# Fitting an antibody to an MmcQ/YjbR family protein

This site on a bacterial MmcQ/YjbR family DNA-binding protein poses a mixed chemical problem: its aromatic side chains lie among charged and polar ones, largely in loops. An antibody Fv must cover the greasy surfaces while satisfying the polar groups it buries.

Target: MDKQQLLDYCLMKPGSEQDYQSDWQADRVRVAEKMFALIGEAYGRPVISLKCGIELAEQLRDRHAEIIPGYYLNKAHWNSVYLDGALPDSQFYQLIDISYQLVVAGLSKKKRQELGI

Starting Fv: VH: QVQLVQSGAEVKKPGSSVKVSCKASGGTFRYYDVSWVRQAPGQGLEWMGGILPVLGAANYAQKFQGRVTITADESTSTAYMELSSLRSEDTAVYYCAREDWSEVPPNTDFYFGLEIWGQGTTVTVSS VL: QSALTQPASVSASPGQSITISCTGTSSDVGELLGVSWYQQHPGKAPKLLIFDVNNRPSGVSHRFSGSKSGNTASLTISGLQAEDEADYYCASLNRKDELVFGTGTKVTVL

In silico complex, binder last:
């Protein structure tokens, strides 16, 4: 999976903004100041870290060797997914959609209206 | 709650190796990083490295790279730290420690903290 | 090794408040990522007091509070008690994914 393709897909999400976090050596993507994707490294390999429901996060880790608990993140709610594994590209996009939807669902109605989402 | 129980004290000669065990009980093992932290007499805490059991992937502090090997055995829920080419300055108490994210607030994105500690293993290196 | 720098010792009388600083002294540490604080009594394993700058684990007294500004984090102990006499360590993640402990502060209750 290509890092720039993932970043581009994240940035197509309404209200998404990206910045680079030099202390994390990672690209962060946020909507309404809330992070939904972090693209960096875990154990020397490239990952995208994404928010997930607790039950689905555990199921994904059990089924896929390339999906681990969120690296330096809240491991109940975040997974880190290796880019260099066998996970299909379409599944990366589905996981990004899930993360984005979870973060947007947590925004106030006022904030969602301000962003047109 | 998870408990970490370490192997007993060891007396070693310079140039030898030591392997300390850390057995976890009372919870899930495979998804939690286990860190190794040492403390020489009268000195501060020093992180040596850690391992995520499900990956078998270890990180090492640069100071210990090449001398330390950290492993995990999921079948016994046990992590190991082996330090080779021992010197007198390696005399220390060696702790294993890990996260416990069961009480982390849901709106907290970033987390790292060593909540659960083993009792420590004293390693004495003397000629 | 570049470390997180703490004062070597702090002392105060019971009931007083103290503040322990923790300052990153290396470019590798940056702005202190997710600072944690540990208390250690003699002969005991360390105990986590604070994680992610200012969060307390369950069972930690509200007398312990944390803050951060730039590359300096602070632990405040209010209403100092005899049992607070211990060594205190901050920790942060460096840019090489190494956990870095501070130099340690011995707290003495007078």
């Amino acid at each position: 999976m290509d890092k720039q393709q993932l970043l581009d897909y994240c940035l197509m999400k309404p209200g998404s903004e990206q910045d680079y976090q030099s202390d994390w050596q990672a690209d962060r993507v946020r909507v309404a100041e809330k992070m939904f994707a972090l693209i960096g490294e875990a154990y020397g390999r490239p990952v995208i870290s994404l928010k997930c429901g607790i039950e689905l996060a555990e199921q994904l880790r059990d089924r896929h060797a390339e999906i681990i608990p969120g690296y330096y993140l809240n491991k109940a709610h975040w997974n880190s997914v290796y880019l260099d594994g066998a996970l299909p590209d379409s599944q990366f996009y589905q996981l990004i959609d899930i993360s984005y939807q979870l973060v947007v669902a947590g925004l106030s109605k006022k904030k969602r209206q301000e962003l047109g989402i | 709650q998870v408990q970490l129980v370490q192997s007993g004290a060891e007396v070693k000669k310079p140039g030898s190796s030591v392997k300390v065990s850390c057995k976890a009980s009372g919870g899930t093992f495979r998804y939690y990083d286990v860190s190794w932290v040492r403390q020489a007499p009268g000195q501060g805490l020093e992180w040596m490295g850690g391992i995520l059991p499900v990956l078998g992937a270890a990180n090492y502090a640069q100071k210990f790279q090449g001398r330390v090997t950290i492993t995990a055995d999921e079948s016994t829920s046990t992590a190991y730290m082996e330090l080779s080419s021992l010197r007198s300055e390696d005399t220390a108490v060696y702790y294993c420690a890990r996260e416990d994210w069961s009480e982390v607030p849901p709106n907290t994105d970033f987390y790292f903290g060593l909540e659960i500690w083993g009792q420590g293993t004293t390693v004495t290196v003397s000629s | 090794q570049s470390a997180l720098t703490q004062p070597a010792s702090v002392s105060a009388s019971p009931g007083q408040s103290i503040t322990i600083s923790c300052t990153g002294t290396s470019s590798d540490v940056g702005e202190l990522l997710g600072v944690s604080w540990y208390q250690q009594h003699p002969g005991k394993a360390p105990k986590l007091l604070i994680f992610d700058v200012n969060n307390r684990p369950s069972g930690v007294s509200h007398r312990f509070s944390g803050s951060k500004s730039g590359n300096t984090a602070s632990l405040t102990i209010s209403g100092l008690q005899a049992e607070d006499e211990a060594d205190y360590y901050c920790a942060s993640l460096n840019r090489k994914d190494e956990l870095v402990f501070g130099t340690g502060t011995k707290v003495t209750v007078l």

Nothing here is measured; every structure and outcome comes from a prediction model. H: and L: mark the antibody's heavy and light chains, each numbered sequentially, and unprefixed residues are the target's. Each candidate is made from, and compared with, the best design so far.

## Arginine in place of H:Val104

Q: H:Val104, in CDR-H3, grazes Asn74. Does arginine here improve predicted binding?

A: No, it is a large regression, and the model cannot place the antibody reliably. A long, charged side chain may not fit beside the Asn74 loop.

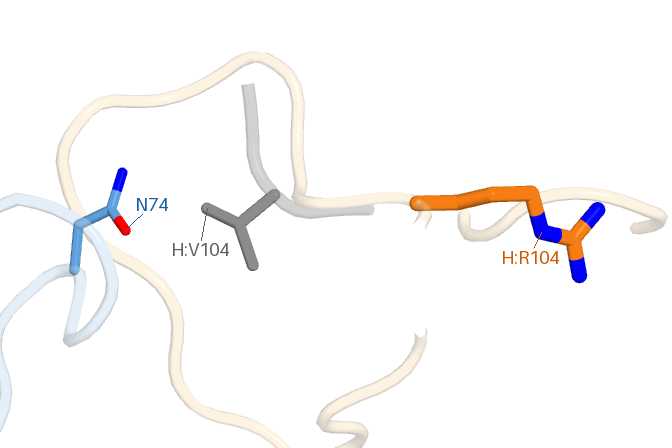
Arginine in place of H:Val104, laid onto the earlier pose near Asn74, with the old side chain gray, the new orange and the target blue. The close-ups each come from a single predicted structure, whose polar contacts are dashed; the text follows the consensus of the predictions, so the two can differ.

## Tryptophan in place of H:Tyr111

Q: H:Tyr111, in CDR-H3, hydrogen-bonds backbone to backbone with Tyr72. Could tryptophan weaken the predicted interaction?

A: Yes, it likely does, and the pose becomes uncertain. Any such residue could supply that backbone bond, so tyrosine's shape may help position the loop.

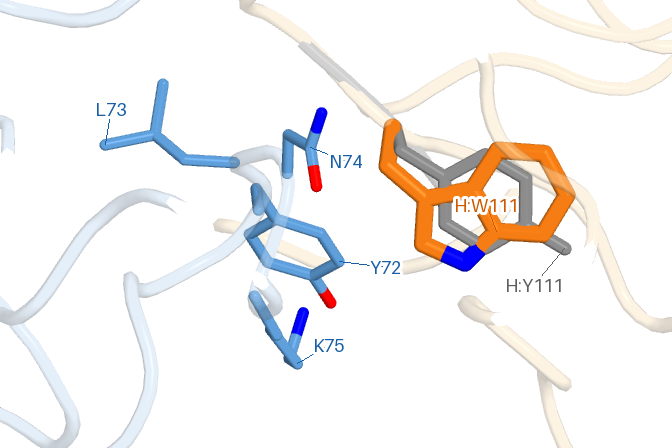
Tryptophan in place of H:Tyr111, with target residues Tyr72 to Lys75.

## Methionine in place of H:Trp101

Q: H:Trp101, in CDR-H3, rests against Lys75. True or false: methionine would favor predicted binding.

A: False; it is about unchanged. Methionine touches Asn74 and Lys75, suggesting that a flexible nonpolar chain can substitute for the ring.

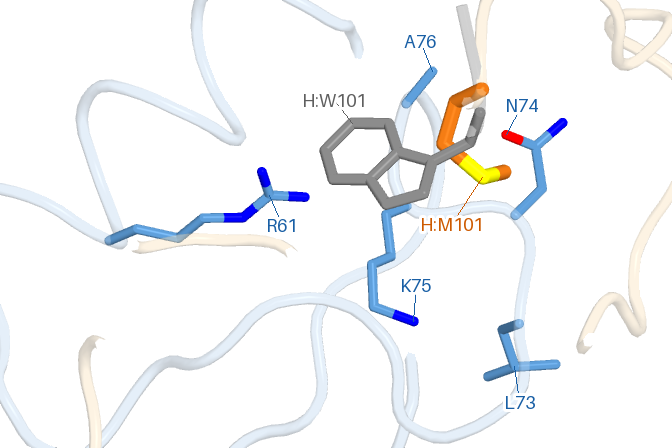
Methionine in place of H:Trp101, with Arg61 and Leu73 to Ala76.

## Leucine in place of H:Pro105

Q: The backbone of H:Pro105 hydrogen-bonds to Asn74. Does predicted binding get worse or better with leucine?

A: Most likely neither. The bond survives, and proline's ring seems dispensable here.

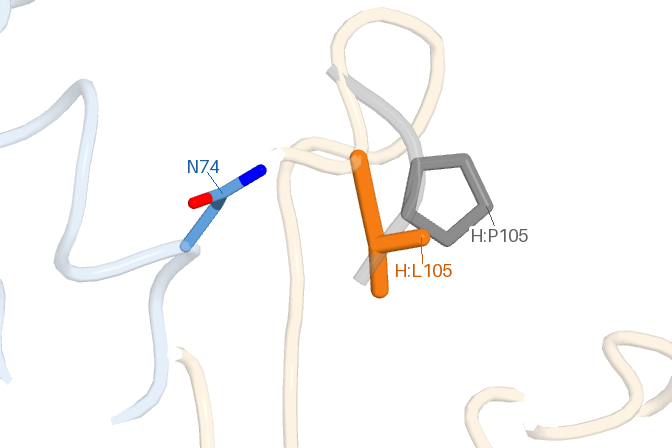
Leucine in place of H:Pro105, beside Asn74.

## Proline in place of H:Glu99

Q: H:Glu99, early in CDR-H3, forms a salt bridge with Lys75. Will proline let the antibody engage more strongly in the model?

A: No, about as strongly. The bridge goes, as do contacts from H:Asp33 to Tyr43 and from H:Leu52 to Tyr43 and Ile68. However, H:Tyr31 and H:Tyr32 now reach Glu58, and H:Tyr32 leans on Lys75, which may compensate.

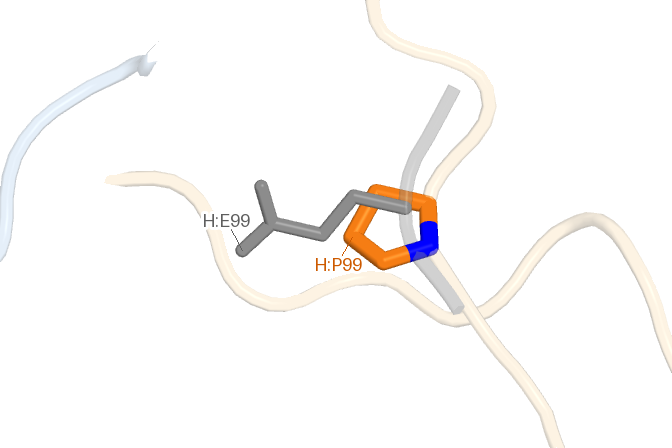
Proline in place of H:Glu99, with the old binder laid onto the new pose and no target residue close enough to draw.

## Serine in place of H:Ala57

Q: H:Ala57, in CDR-H2, sits against Tyr43. Does serine improve predicted binding?

A: No, it is a regression, with no dependable pose. A hydroxyl may be poorly accommodated where a methyl meets the aromatic ring.

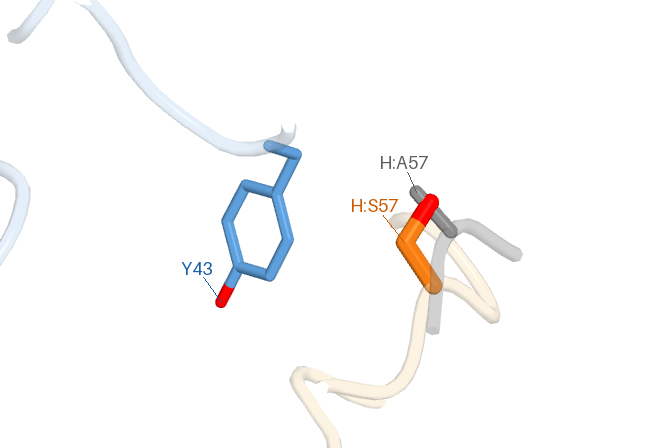
Serine in place of H:Ala57, beside Tyr43.

## Arginine in place of H:Tyr31

Q: H:Tyr31, in CDR-H1, lies against Arg61 and Pro69 and hydrogen-bonds to Asp62. Could arginine weaken the predicted interaction?

A: Unlikely; it should strengthen it, and this candidate becomes the best design so far. Arginine keeps the packing and forms a salt bridge with Asp62, while the H:Pro106 backbone gains a hydrogen bond to Lys51. Either new bond could contribute.

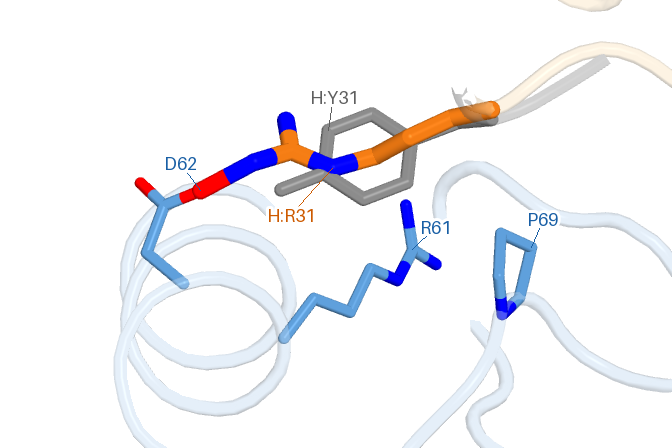
Arginine in place of H:Tyr31, with Arg61, Asp62 and Pro69.

## Tyrosine in place of H:Leu52

Q: H:Leu52, in CDR-H2, nestles against Tyr43 and Ile68. True or false: tyrosine would favor predicted binding.

A: False; it is about the same, so leucine stays. Tyrosine keeps both contacts and adds Pro69, and H:Arg30 pairs with Asp62. But H:Leu55 leaves Tyr43 and L:Asp97 loses its hydrogen bond to Tyr71, perhaps canceling the gains.

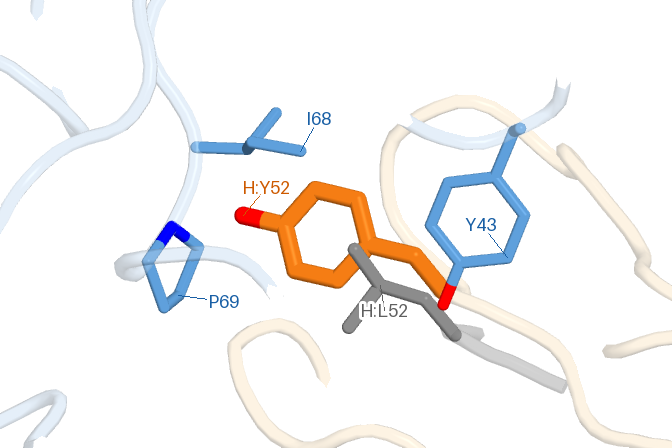
Tyrosine in place of H:Leu52, with Tyr43, Ile68 and Pro69.

## Proline in place of H:Val104, methionine in place of L:Leu33

Q: H:Val104 now packs against Asn74, and L:Leu33, in CDR-L1, against Trp24. Does predicted binding get worse or better with both mutations?

A: Worse, most likely. Methionine still meets Trp24, but proline makes no lasting contact. H:Pro105 loses its bond to Asn74, and H:Pro106 leaves Lys51 and His77. New bonds from H:Asn107 and H:Asp109 to Lys51, and from H:Thr108 to Asn74, apparently fall short. CDR-H3 seems to shift, though neither mutation is tested alone.

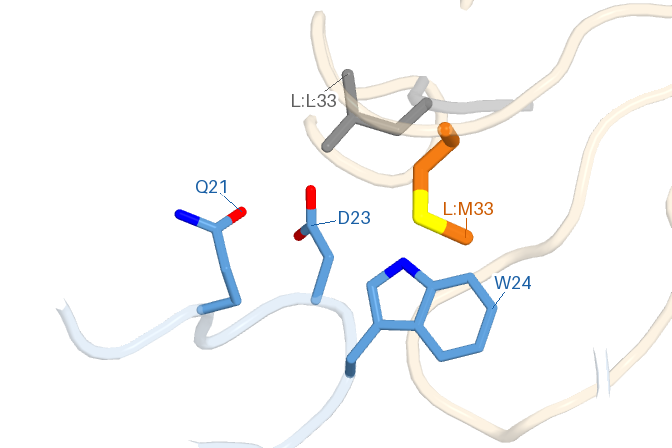
Methionine in place of L:Leu33, with Gln21, Asp23 and Trp24.

## Methionine in place of H:Asp33, threonine in place of H:Ala57

Q: H:Asp33, in CDR-H1, hydrogen-bonds to Tyr43, which H:Ala57 also touches. Will these mutations strengthen modelled engagement?

A: No, it is far weaker, and no trustworthy pose emerges. Methionine cannot replicate aspartate's bond, and threonine, like serine, brings a hydroxyl to position 57. Either or both could be responsible.

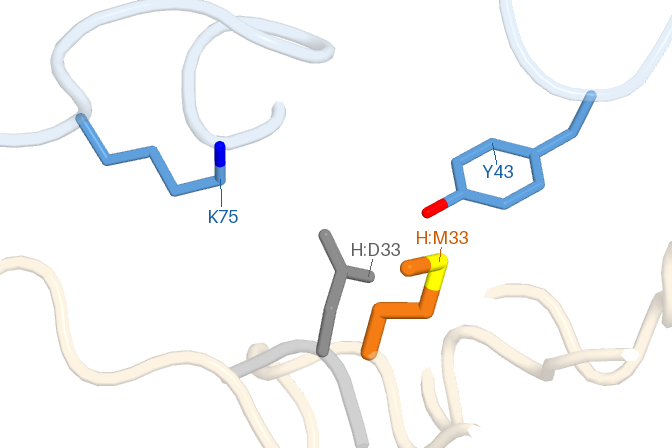
Methionine in place of H:Asp33, with Tyr43 and Lys75.

## Methionine in place of H:Tyr111

Q: H:Tyr111 still pairs its backbone with that of Tyr72. Does methionine improve predicted binding?

A: No, it is a large regression, again without a reliable pose. Since neither a bigger ring nor a flexible chain serves, tyrosine may support the loop's shape, although its contacts do not show how.

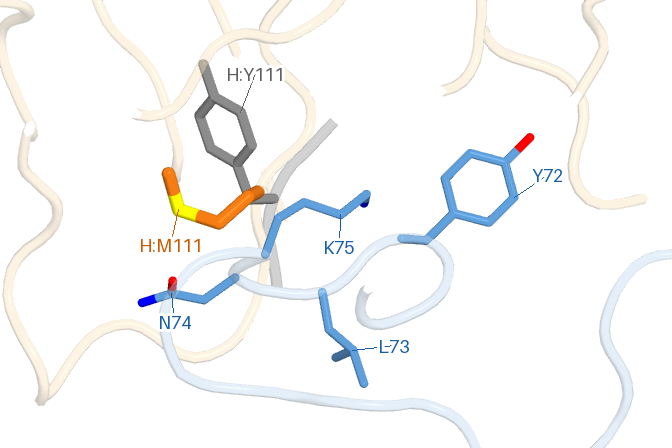
Methionine in place of H:Tyr111, with Tyr72 to Lys75.

## Aspartate in place of H:Asn107

Q: H:Asn107, in CDR-H3, has no persistent target contact. Could aspartate weaken the predicted interaction?

A: Unlikely; it should strengthen it, and the mutation is carried forward. Aspartate makes no persistent contact either, so contacts do not explain the gain. Attraction to nearby Lys51 is one possibility.

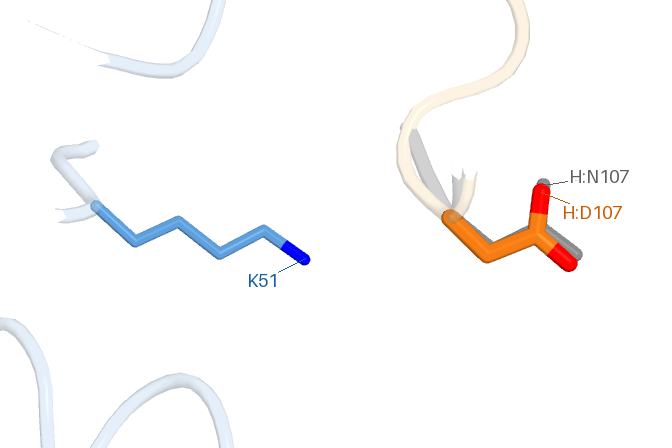
Aspartate in place of H:Asn107, near Lys51.

## Serine in place of H:Thr108

Q: The backbone of H:Thr108 hydrogen-bonds to Asn74. True or false: serine would favor predicted binding.

A: False; it would disfavor it. That bond remains, and backbone bonds appear from H:Tyr111 to Lys75 and from L:Arg95 to Gln25. Yet H:Asp109 stops packing against Trp78, and H:Phe110 against Leu38. Threonine's methyl may brace the loop for that packing.

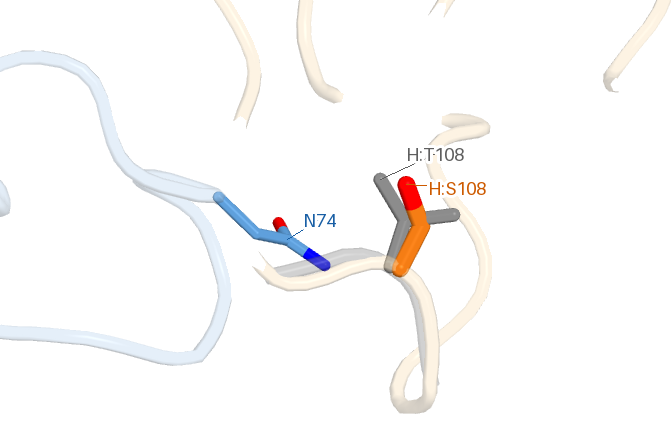
Serine in place of H:Thr108, beside Asn74.

## Tryptophan in place of H:Arg31, valine in place of L:Gly30

Q: H:Arg31 lies against Arg61, Asp62 and Pro69, bonding to the Arg61 backbone and forming a salt bridge with Asp62. L:Gly30, in CDR-L1, only brushes Asp23. Does predicted binding get worse or better with both mutations?

A: Better, most likely, and both are kept. Tryptophan gives up the polar bonds but covers Arg61 and Pro69, while valine still only brushes Asp23. The broad ring may suit that surface, or valine may stiffen its loop; their effects cannot be separated.

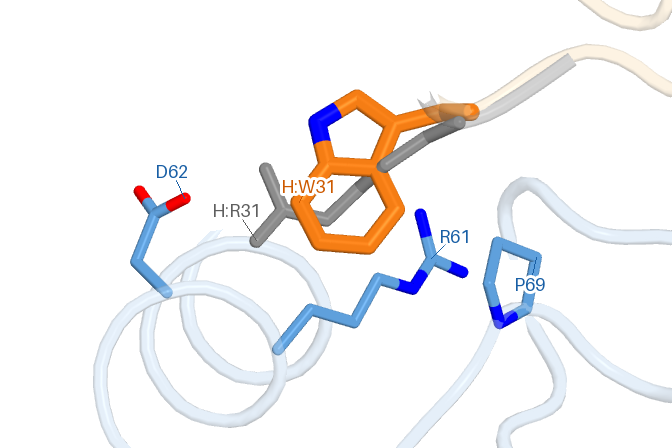
Tryptophan in place of H:Arg31, with Arg61, Asp62 and Pro69.

## Isoleucine in place of H:Leu52

Q: H:Leu52 still contacts Tyr43 and Ile68. Will isoleucine strengthen modelled engagement?

A: No, it is far weaker. Isoleucine leaves Ile68 and only skims Tyr43. H:Asp33 and H:Ala57 lose Tyr43, and H:Leu55 loses Tyr82, despite gains elsewhere at Asp62, Trp78 and Asp23. Branching next to the backbone, which leucine and tyrosine both lack, may disrupt this patch.

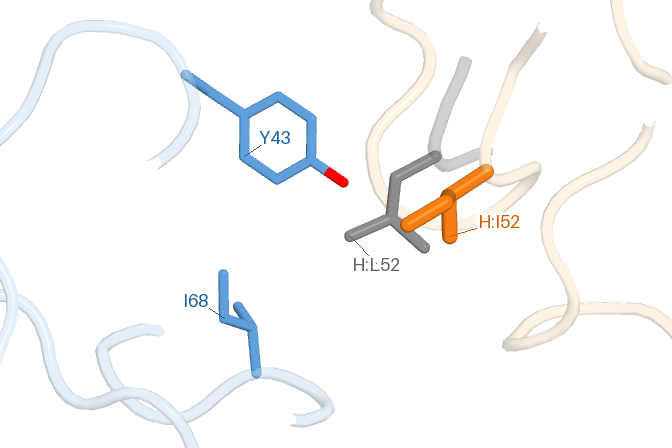
Isoleucine in place of H:Leu52, with Tyr43 and Ile68.

## Threonine in place of H:Pro106

Q: H:Pro106 rests on His77, and its backbone hydrogen-bonds to Lys51. Does threonine improve predicted binding?

A: No, it is a large regression. His77 remains in contact and H:Asp109 gains a hydrogen bond to Trp78, but the Lys51 bond disappears. Proline's rigidity may aim the backbone carbonyl at that lysine.

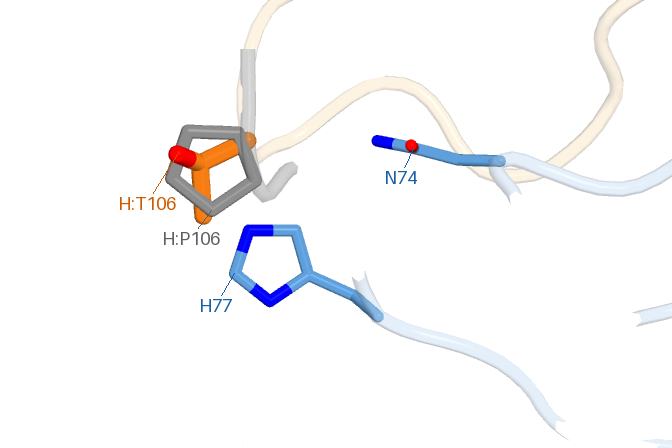
Threonine in place of H:Pro106, with Asn74 and His77.

## The resulting design

The best design overall carries H:Trp31, H:Asp107 and L:Val30. It has a confidently modelled interface and is predicted to bind far better than the start.

Final Fv: VH: QVQLVQSGAEVKKPGSSVKVSCKASGGTFRWYDVSWVRQAPGQGLEWMGGILPVLGAANYAQKFQGRVTITADESTSTAYMELSSLRSEDTAVYYCAREDWSEVPPDTDFYFGLEIWGQGTTVTVSS VL: QSALTQPASVSASPGQSITISCTGTSSDVVELLGVSWYQQHPGKAPKLLIFDVNNRPSGVSHRFSGSKSGNTASLTISGLQAEDEADYYCASLNRKDELVFGTGTKVTVL

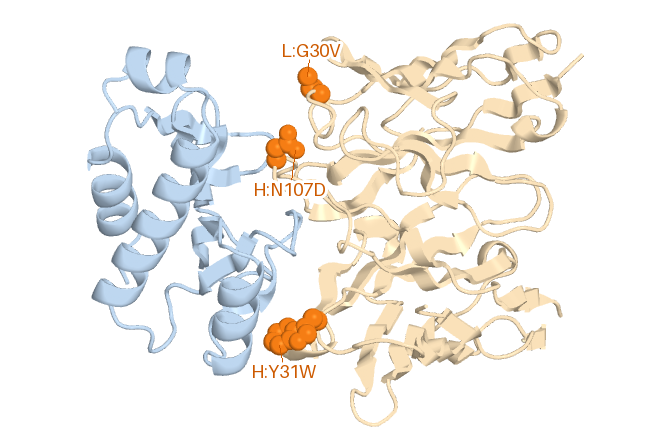
The final complex, with the target pale blue, the binder pale orange and side chains that differ from the start as orange spheres.

## What this target wants

The predictions favor a CDR-H3 shaped to hydrogen-bond through its backbone with Tyr72, Asn74 and Lys51. They prefer proline at H:106, aspartate at H:107, threonine at H:108 and tyrosine at H:111, and disfavor arginine at H:104. Positions H:99, H:101 and H:105 each tolerate the substitution tried.

Around Tyr43 and Ile68, they favor leucine or tyrosine at H:52 and alanine at H:57, with H:Asp33 retained as a hydrogen-bond partner. Isoleucine at H:52 and a hydroxyl at H:57 are best avoided. At H:31, a large side chain covers Arg61 and Pro69: arginine is preferred to tyrosine, and tryptophan with L:Val30 is preferred to arginine with L:Gly30.

Other contacts remain untested by mutation, including H:Phe110 against Trp24, Met35, Leu38 and Leu73, and H:Phe112, L:Leu93 and L:Asp97 around Tyr72. Overall, the predictions favor preserving loop shape and close packing, since extra polar bonds repeatedly fail to make up for disturbing them.